Nanobody variants against peptidoglycan-associated protein

The target, peptidoglycan-associated protein from Alphaproteobacteria: MVIGAVLLVSACAGKEEPVETTPAPAEEEQPAVEQAPTEGVQVEPEEVGPTPGSQEDLDQTAGALVYFGFDRYDLTADARSVLQSQARWIIDNNASVTIEGHCDERGTREYNLALGDRRATAVKNYLVALGVSASQIRTVSYGKERPAVSGSGESVWAQNRRGYTRVE

The starting binder, a 120-residue nanobody: EVQVVESGGGLVQPGGSLRLSCAASGFTVSDEDAVLGWYRQAPGNQHERVAIIAGPGFILYPDSVKGRFTISRDNAKNTGYLQMNSLKSEDTAVYYCAAIPGGEEWELYWGQGTQVTVSS

Here is the predicted structure of the unmutated complex.
């Protein structure tokens, strides 16, 4: 009996395993692991969704992220559309938020701290203009210190040039 | 230079109507990235938002004026308006137009204010 399973053959280097009998049966599968829970789980009522006023609620209802061009802090049309939805959400939920300004890796830490601050401030100013109270909004800049995606190149940098709305 | 100037305030009886105008210069009130709003301040109080219009379809009113006040824009005159109907003594305040022009101008600009008095 080969450990058919073990046709471990499968070819993997530096290995070992497993072992008994095959697990299979019972344990497997526990795919259970994978599935058992899902199988017995009913989808919650059609009103299933995130807790009102939570970060997940904001993420699903309006989105929490806006993006910027290289070395810029002006709001694009897509950013304004997201922020209009955020403003309505913040007002409806009487929420308090922190706007995080973020940059890609290029430039000094100090330059990017200032740029991140300008990005967060532009977002705050727009939300206030849309009717959110200034007291509901704090800003912070992380400059380039908290990348959303690691690496270099425009596809990475574009994802890091962002304003993130964190529910407090 | 971005500027907004209010006009149309005055004395009106309870239940009456008044239309305020906000003449804009230095930007276009109907730009998709522009925001135009009306705020009011009674003595001893903070500014209260009474109407916001932005982009093609964002309009917001607080419950205190919803159904009585209507914000609009006239592109030909580059002017915003606040139509105030069914006025109450509680609506007595200095009314301010405020705008964010958009583009590379994300600062909020305020007019000088126009007095509205609803006599009681």

The site is mostly helical, with polar target residues Arg80, Gln84 and Arg88 beside a more hydrophobic patch of Tyr126, Ala129 and Leu130. The binder meets it mainly through its three variable loops, CDR1 to CDR3. Numbering is sequential along each chain and follows no antibody scheme.

All structures here are computed, and each outcome is a prediction from a modeled interface score, with nothing measured. Each step edits the reference, meaning the best binder so far.

What does p.Pro56Asn do in CDR2?

Prediction: It is inferior by the score, so the start remains the reference. Binder Pro56 has no lasting target contact, and the variant cannot be placed reliably, so contacts do not explain the loss.

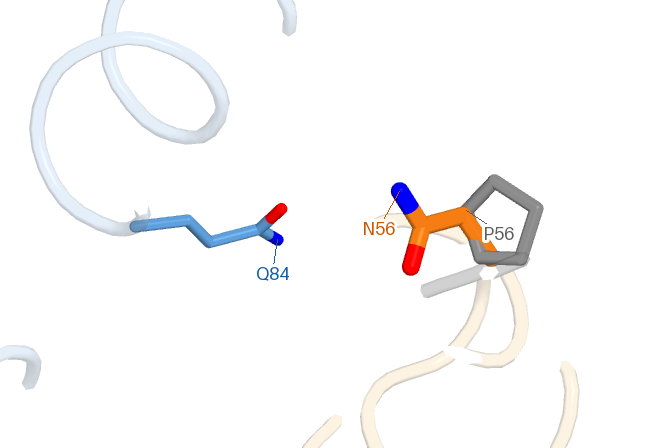
The edit p.Pro56Asn on the earlier pose, with the old side chain gray, the new one orange and target Gln84 blue. In every panel, a dashed line is a polar contact in that particular model; the discussion ignores those that don't recur across predictions.

How does p.Asp33Leu fare in CDR1?

Prediction: Predicted affinity is about the same, and the edit is not kept. Binder Asp33 rests against target Arg80, while leucine touches both Arg80 and Ala77. Contacts elsewhere come and go, and the changes may cancel.

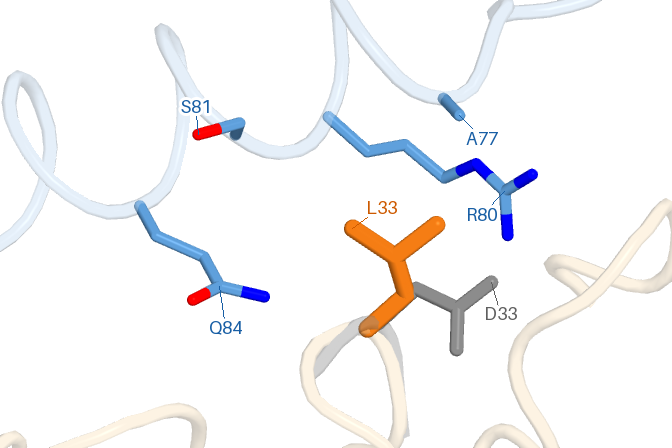
The edit p.Asp33Leu on the new pose, with target Ala77, Arg80, Ser81 and Gln84.

What follows from combining p.Asp33Phe, p.Gly103Arg, p.Trp106Phe and p.Leu108Lys?

Prediction: The set is computed to be unfavorable and is dropped. In the reference CDR3, Trp106 lies against target Asp74, Leu75, Arg80 and Tyr126, and binder Leu108 meets target Ala129. That packing may suffer, but the variant's pose is uncertain and no single edit can be blamed.

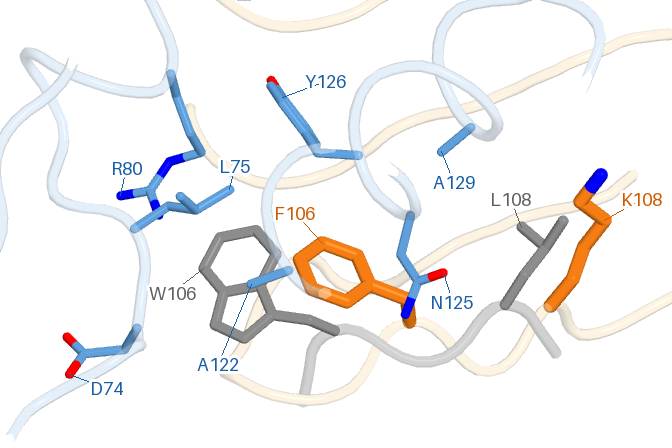
The edits p.Trp106Phe and p.Leu108Lys, with target residues including Arg80, Tyr126 and Ala129.

What happens with p.Ile52Tyr?

Prediction: It is predicted to destabilize the complex, and the reference stands. Ile52 in CDR2 contacts target Leu130. A larger ring with a polar hydroxyl may fit that hydrophobic spot poorly, though no dependable pose confirms this.

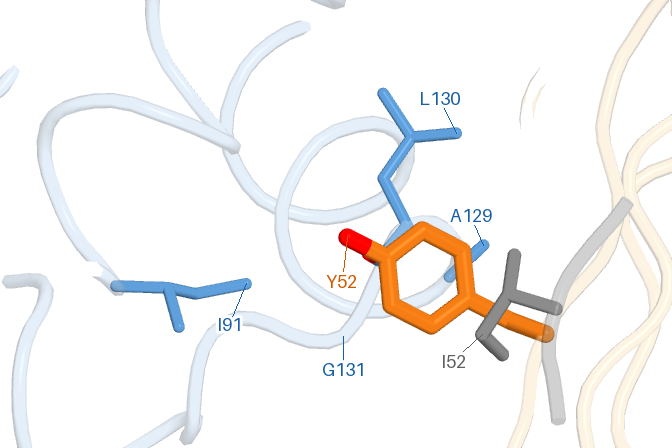
The edit p.Ile52Tyr, with target Ile91, Ala129, Leu130 and Gly131.

What of p.Val35Asn, p.Phe58Tyr, p.Ile59Asp and p.Leu60Trp together?

Prediction: Predicted affinity is far lower, so none is retained. Binder Val35 sits on target Tyr126, Ala129 and Leu130, and binder Phe58 on target Gln84, Arg88 and Leu130. Added polarity around Leu130 could be costly, but this step isolates no edit and yields no trustworthy pose.

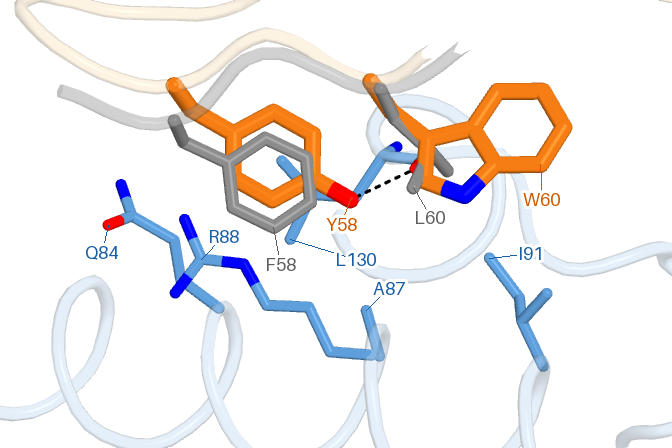
The edits p.Phe58Tyr and p.Leu60Trp, with target Gln84, Ala87, Arg88, Ile91 and Leu130.

How do p.Glu32Gln, p.Asp33Gln, p.Phe58Leu and p.Ile100Met compare with the reference?

Prediction: Together they are far inferior by the score and are set aside. They remove two negative charges near target Arg80, take away the binder's Phe58 ring, and replace binder Ile100, which touches target Tyr126 and Ala129. Any of these might matter, and the new contacts are unresolved.

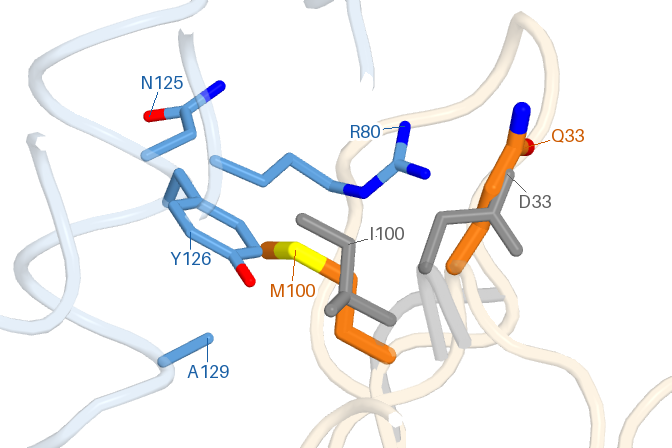
The edits p.Ile100Met and p.Asp33Gln, with target Arg80, Asn125, Tyr126 and Ala129.

What is the effect of p.Val35Trp?

Prediction: It is computed to be strongly unfavorable, and valine stays. Binder Val35 nestles against target Tyr126, Ala129 and Leu130, where tryptophan is probably too bulky. Crowding is only an inference, since the variant has no reliable placement.

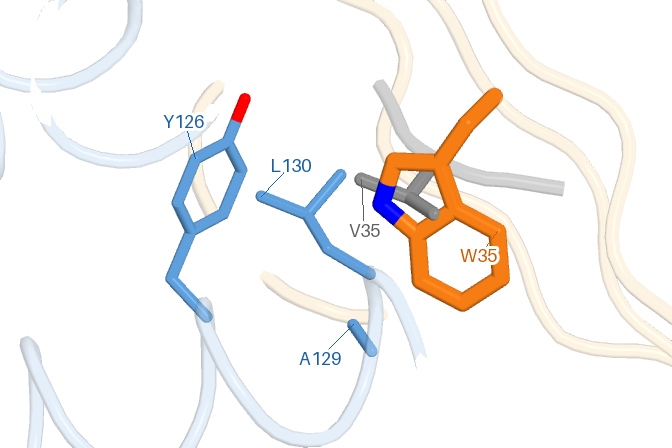
The edit p.Val35Trp, with target Tyr126, Ala129 and Leu130.

What if p.Pro56Asn comes with p.Ile59Thr?

Prediction: The pair is superior by the score and becomes the reference. Binder Asn56 hydrogen-bonds to target Gln84. Binder Thr59 makes a backbone hydrogen bond to target Arg88, which isoleucine only grazed, and binder Leu60 settles against the same arginine. Since p.Pro56Asn alone is unfavorable, threonine makes the difference here, perhaps by letting CDR2 sit where both bonds can form.

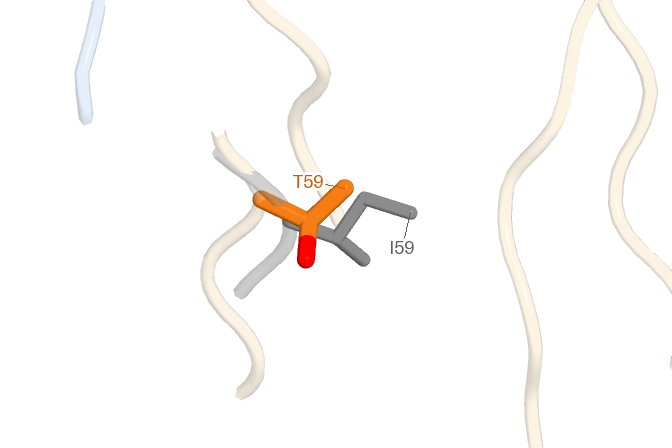
The edit p.Ile59Thr, with no target residue near enough to draw.

What does p.Glu104Tyr do in CDR3?

Prediction: It is computed to be roughly neutral and is not carried forward. Binder Glu104 only brushes target Tyr73, whereas tyrosine lies against Tyr73 and Asp74. The added contact brings no evident benefit.

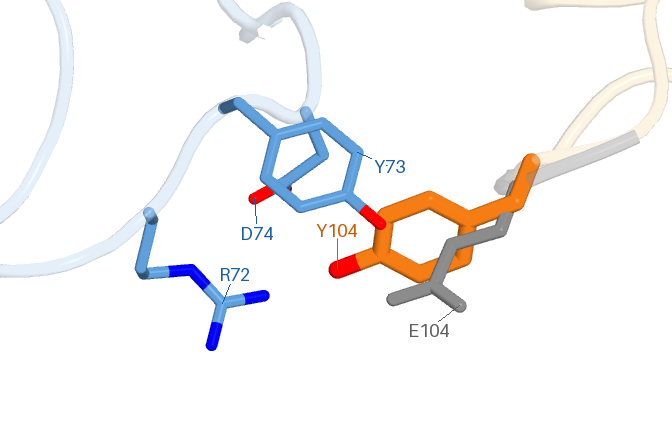
The edit p.Glu104Tyr, with target Arg72, Tyr73 and Asp74.

How does p.Asp33Glu fare?

Prediction: Predicted affinity is higher, and the edit joins the reference. Binder Glu33 keeps the contact with target Arg80 and adds a salt bridge to it. The extra methylene plausibly brings the negative charge within reach of the arginine.

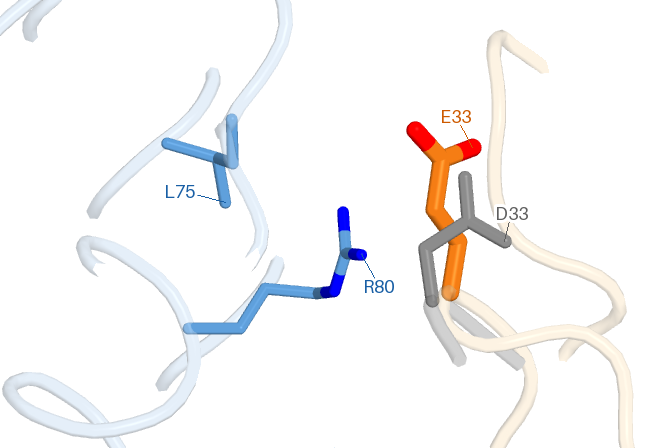
The edit p.Asp33Glu, with target Leu75 and Arg80.

What comes of pairing p.Glu33Leu with p.Glu104Tyr?

Prediction: The pair is predicted to destabilize the complex greatly and is dropped. Binder Leu33 still touches target Arg80 but cannot form the salt bridge. Binder position 104 trades a hydrogen bond to target Tyr73 for packing against Tyr73 and Asp74. The lost polar bonds are a likely cost in this setting.

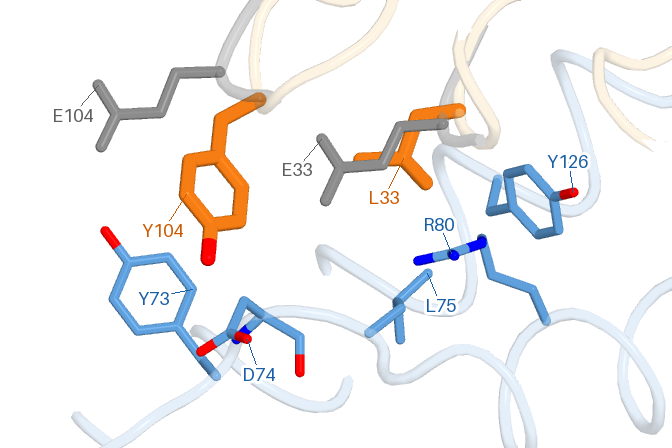
The edits p.Glu104Tyr and p.Glu33Leu, with target residues including Tyr73, Asp74 and Arg80.

What about p.Glu33Leu, p.Ala34Val, p.Val35Ile and p.Glu104Tyr in one step?

Prediction: This set is computed to be favorable, and all four edits enter the reference. The same polar bonds are lost, so p.Ala34Val and p.Val35Ile, singly or jointly, account for the reversal. Binder Val34 and Tyr104 make no steady target contact, while binder Lys66 gains a salt bridge with target Asp92. Binder Ile35 meets target Tyr126, Ala129 and Leu130 as valine did, and may fill that space better without the bulk of tryptophan.

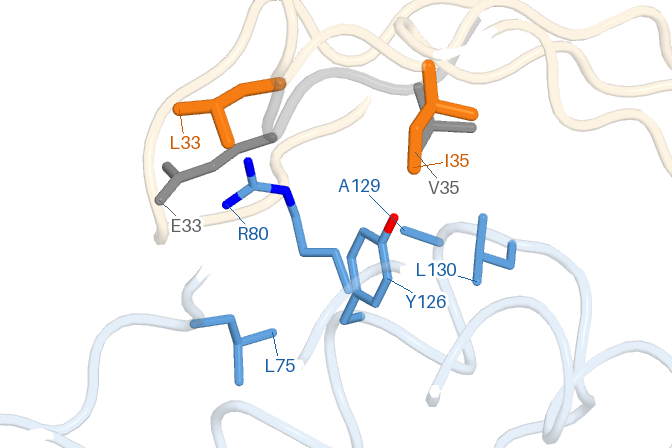
The edits p.Val35Ile and p.Glu33Leu, with target Leu75, Arg80, Tyr126, Ala129 and Leu130.

What does p.Leu108Lys do alone?

Prediction: It is predicted to stabilize the complex and is kept. Neither side chain holds a target contact at this stage, so the effect seems indirect. Binder Tyr104 now rests on target Thr121 and Ala122 and makes a backbone hydrogen bond to target Asn125, suggesting that CDR3 resettles. Some other contacts lapse, including the salt bridge from binder Lys66.

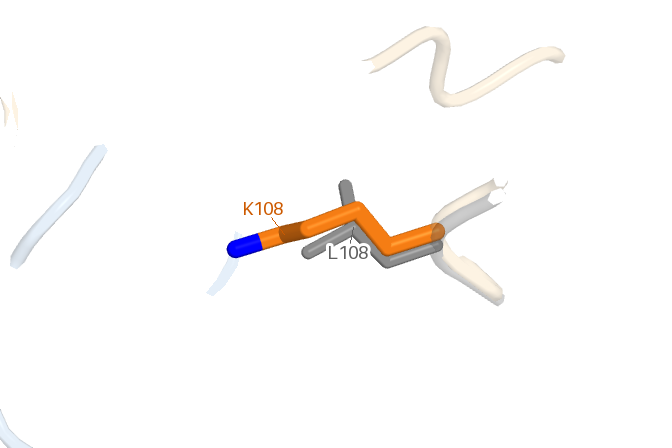
The edit p.Leu108Lys, with no target residue close enough to show.

How do p.Leu33Val and p.Leu60Gly fare together?

Prediction: Predicted affinity is much lower, and both leucines stay. Binder Val33 still meets target Arg80, but binder Gly60 has no side chain to lay against target Arg88. Binder Tyr104 also loses target Thr121, Ala122 and Asn125. These losses may explain the drop, though the edits cannot be separated.

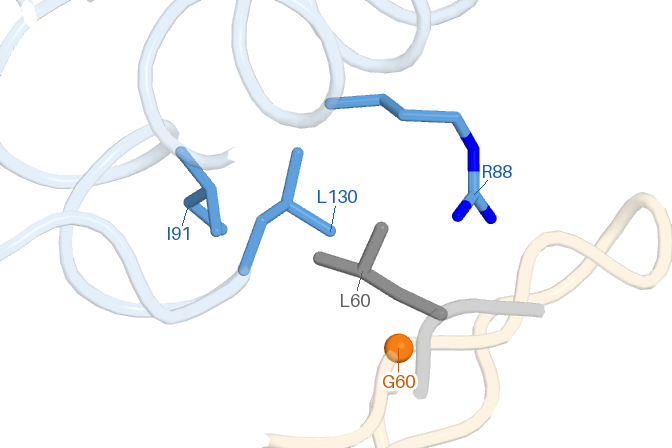
The edit p.Leu60Gly, with target Arg88, Ile91 and Leu130.

What happens with p.Phe58Ser?

Prediction: By the score it is far inferior, and the reference holds. Binder Phe58 lies across target Gln84 and Arg88. With serine the binder adopts a different pose, where that residue touches target Leu113 and Ser141 and hydrogen-bonds to the latter's backbone. The ring therefore appears to anchor CDR2 at the original site.

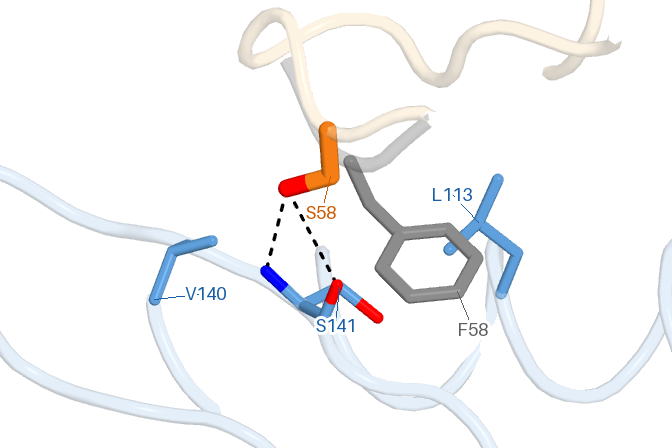
The edit p.Phe58Ser on the new pose, with target Leu113, Val140 and Ser141.

What do p.Pro101Ile and p.Gly102Ile do in CDR3?

Prediction: Predicted affinity is higher, making this variant the reference. Binder Ile102 reaches target Tyr126, where glycine had no steady contact, while binder position 101 has none before or after. Binder Trp106 leaves target Arg80 and Tyr126 and hydrogen-bonds to the backbone of target Asn125. Hydrophobic packing on the tyrosine ring is a plausible gain, but removing proline may also reshape the loop.

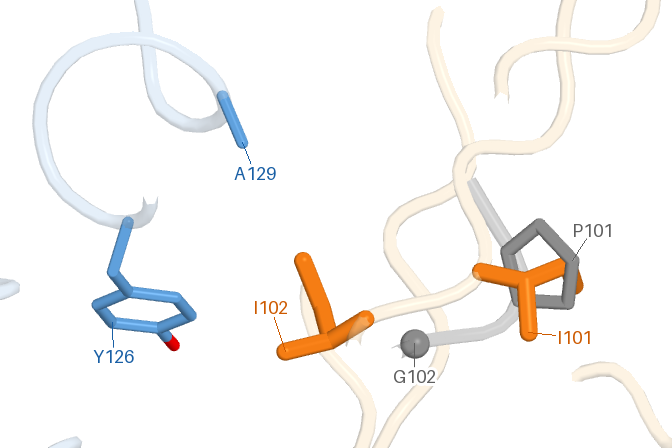
The edits p.Gly102Ile and p.Pro101Ile, with target Tyr126 and Ala129.

What results from p.Leu33Phe, p.Ile102Gly, p.Glu105Asp and p.Trp106Phe?

Prediction: The variant is about level by the score and is not adopted. The pose shifts, binder Phe33 only skims target Arg80, and binder position 105 stays at the fringe of target Asn125. Binder Gly102 loses target Tyr126, but binder Phe106 picks it up, which may compensate.

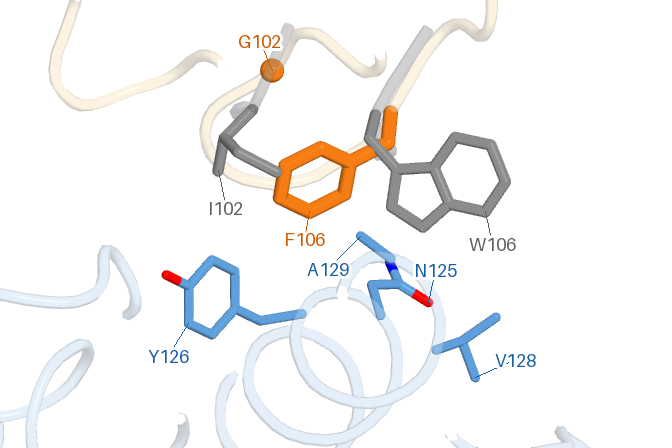
The edits p.Trp106Phe and p.Ile102Gly, with target Asn125, Tyr126, Val128 and Ala129.

What is the effect of p.Phe58Val?

Prediction: It is computed to be highly unfavorable, and phenylalanine stays. Binder Phe58 spans target Gln84, Arg88 and Leu130, while the valine variant cannot be placed with confidence. Hydrophobicity alone seems insufficient without the ring's reach and flat face.

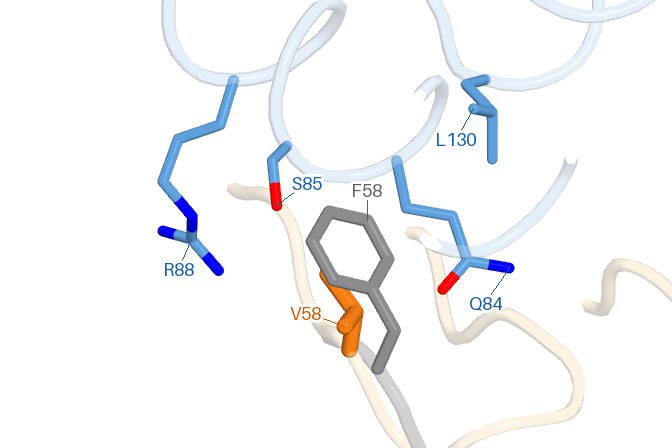
The edit p.Phe58Val, with target Gln84, Ser85, Arg88 and Leu130.

The best design overall is the reference set by p.Pro101Ile and p.Gly102Ile. Relative to the start it also carries p.Asp33Leu, p.Ala34Val, p.Val35Ile, p.Pro56Asn, p.Ile59Thr, p.Glu104Tyr and p.Leu108Lys. Its predicted affinity is far higher than the start's, and its interface is modeled with confidence.

Its sequence: EVQVVESGGGLVQPGGSLRLSCAASGFTVSDELVILGWYRQAPGNQHERVAIIAGNGFTLYPDSVKGRFTISRDNAKNTGYLQMNSLKSEDTAVYYCAAIIIGYEWEKYWGQGTQVTVSS

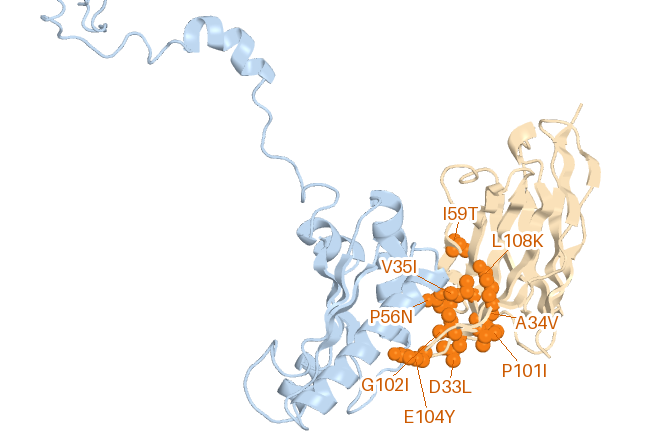
The whole final complex, with the target pale blue, the binder pale orange and side chains that differ from the start as orange spheres.

What does this target want from a binder?

The predictions favor a hydrophobic center of well-sized side chains. Binder Phe58 covers target Gln84, Arg88 and Leu130, while isoleucines at binder positions 35, 52, 100 and 102 share the patch of target Tyr126, Ala129 and Leu130. In CDR3, aromatic Tyr104 and Trp106 add packing and both hydrogen-bond to target Asn125, although neither is shown to be essential.

At the polar edge, the predictions favor binder Asn56 and Thr59 as a pair, bonding to target Gln84 and Arg88, with binder Leu60 alongside. Target Arg80 appears to suit an acidic partner, supplied in the best design by a salt bridge from binder Glu32 while binder Leu33 provides packing. The predictions disfavor small side chains at binder position 58 and large rings at 35 or 52. Less certainly, because the edits come in combinations, they also argue against a polar residue at 35 and glycine at 60.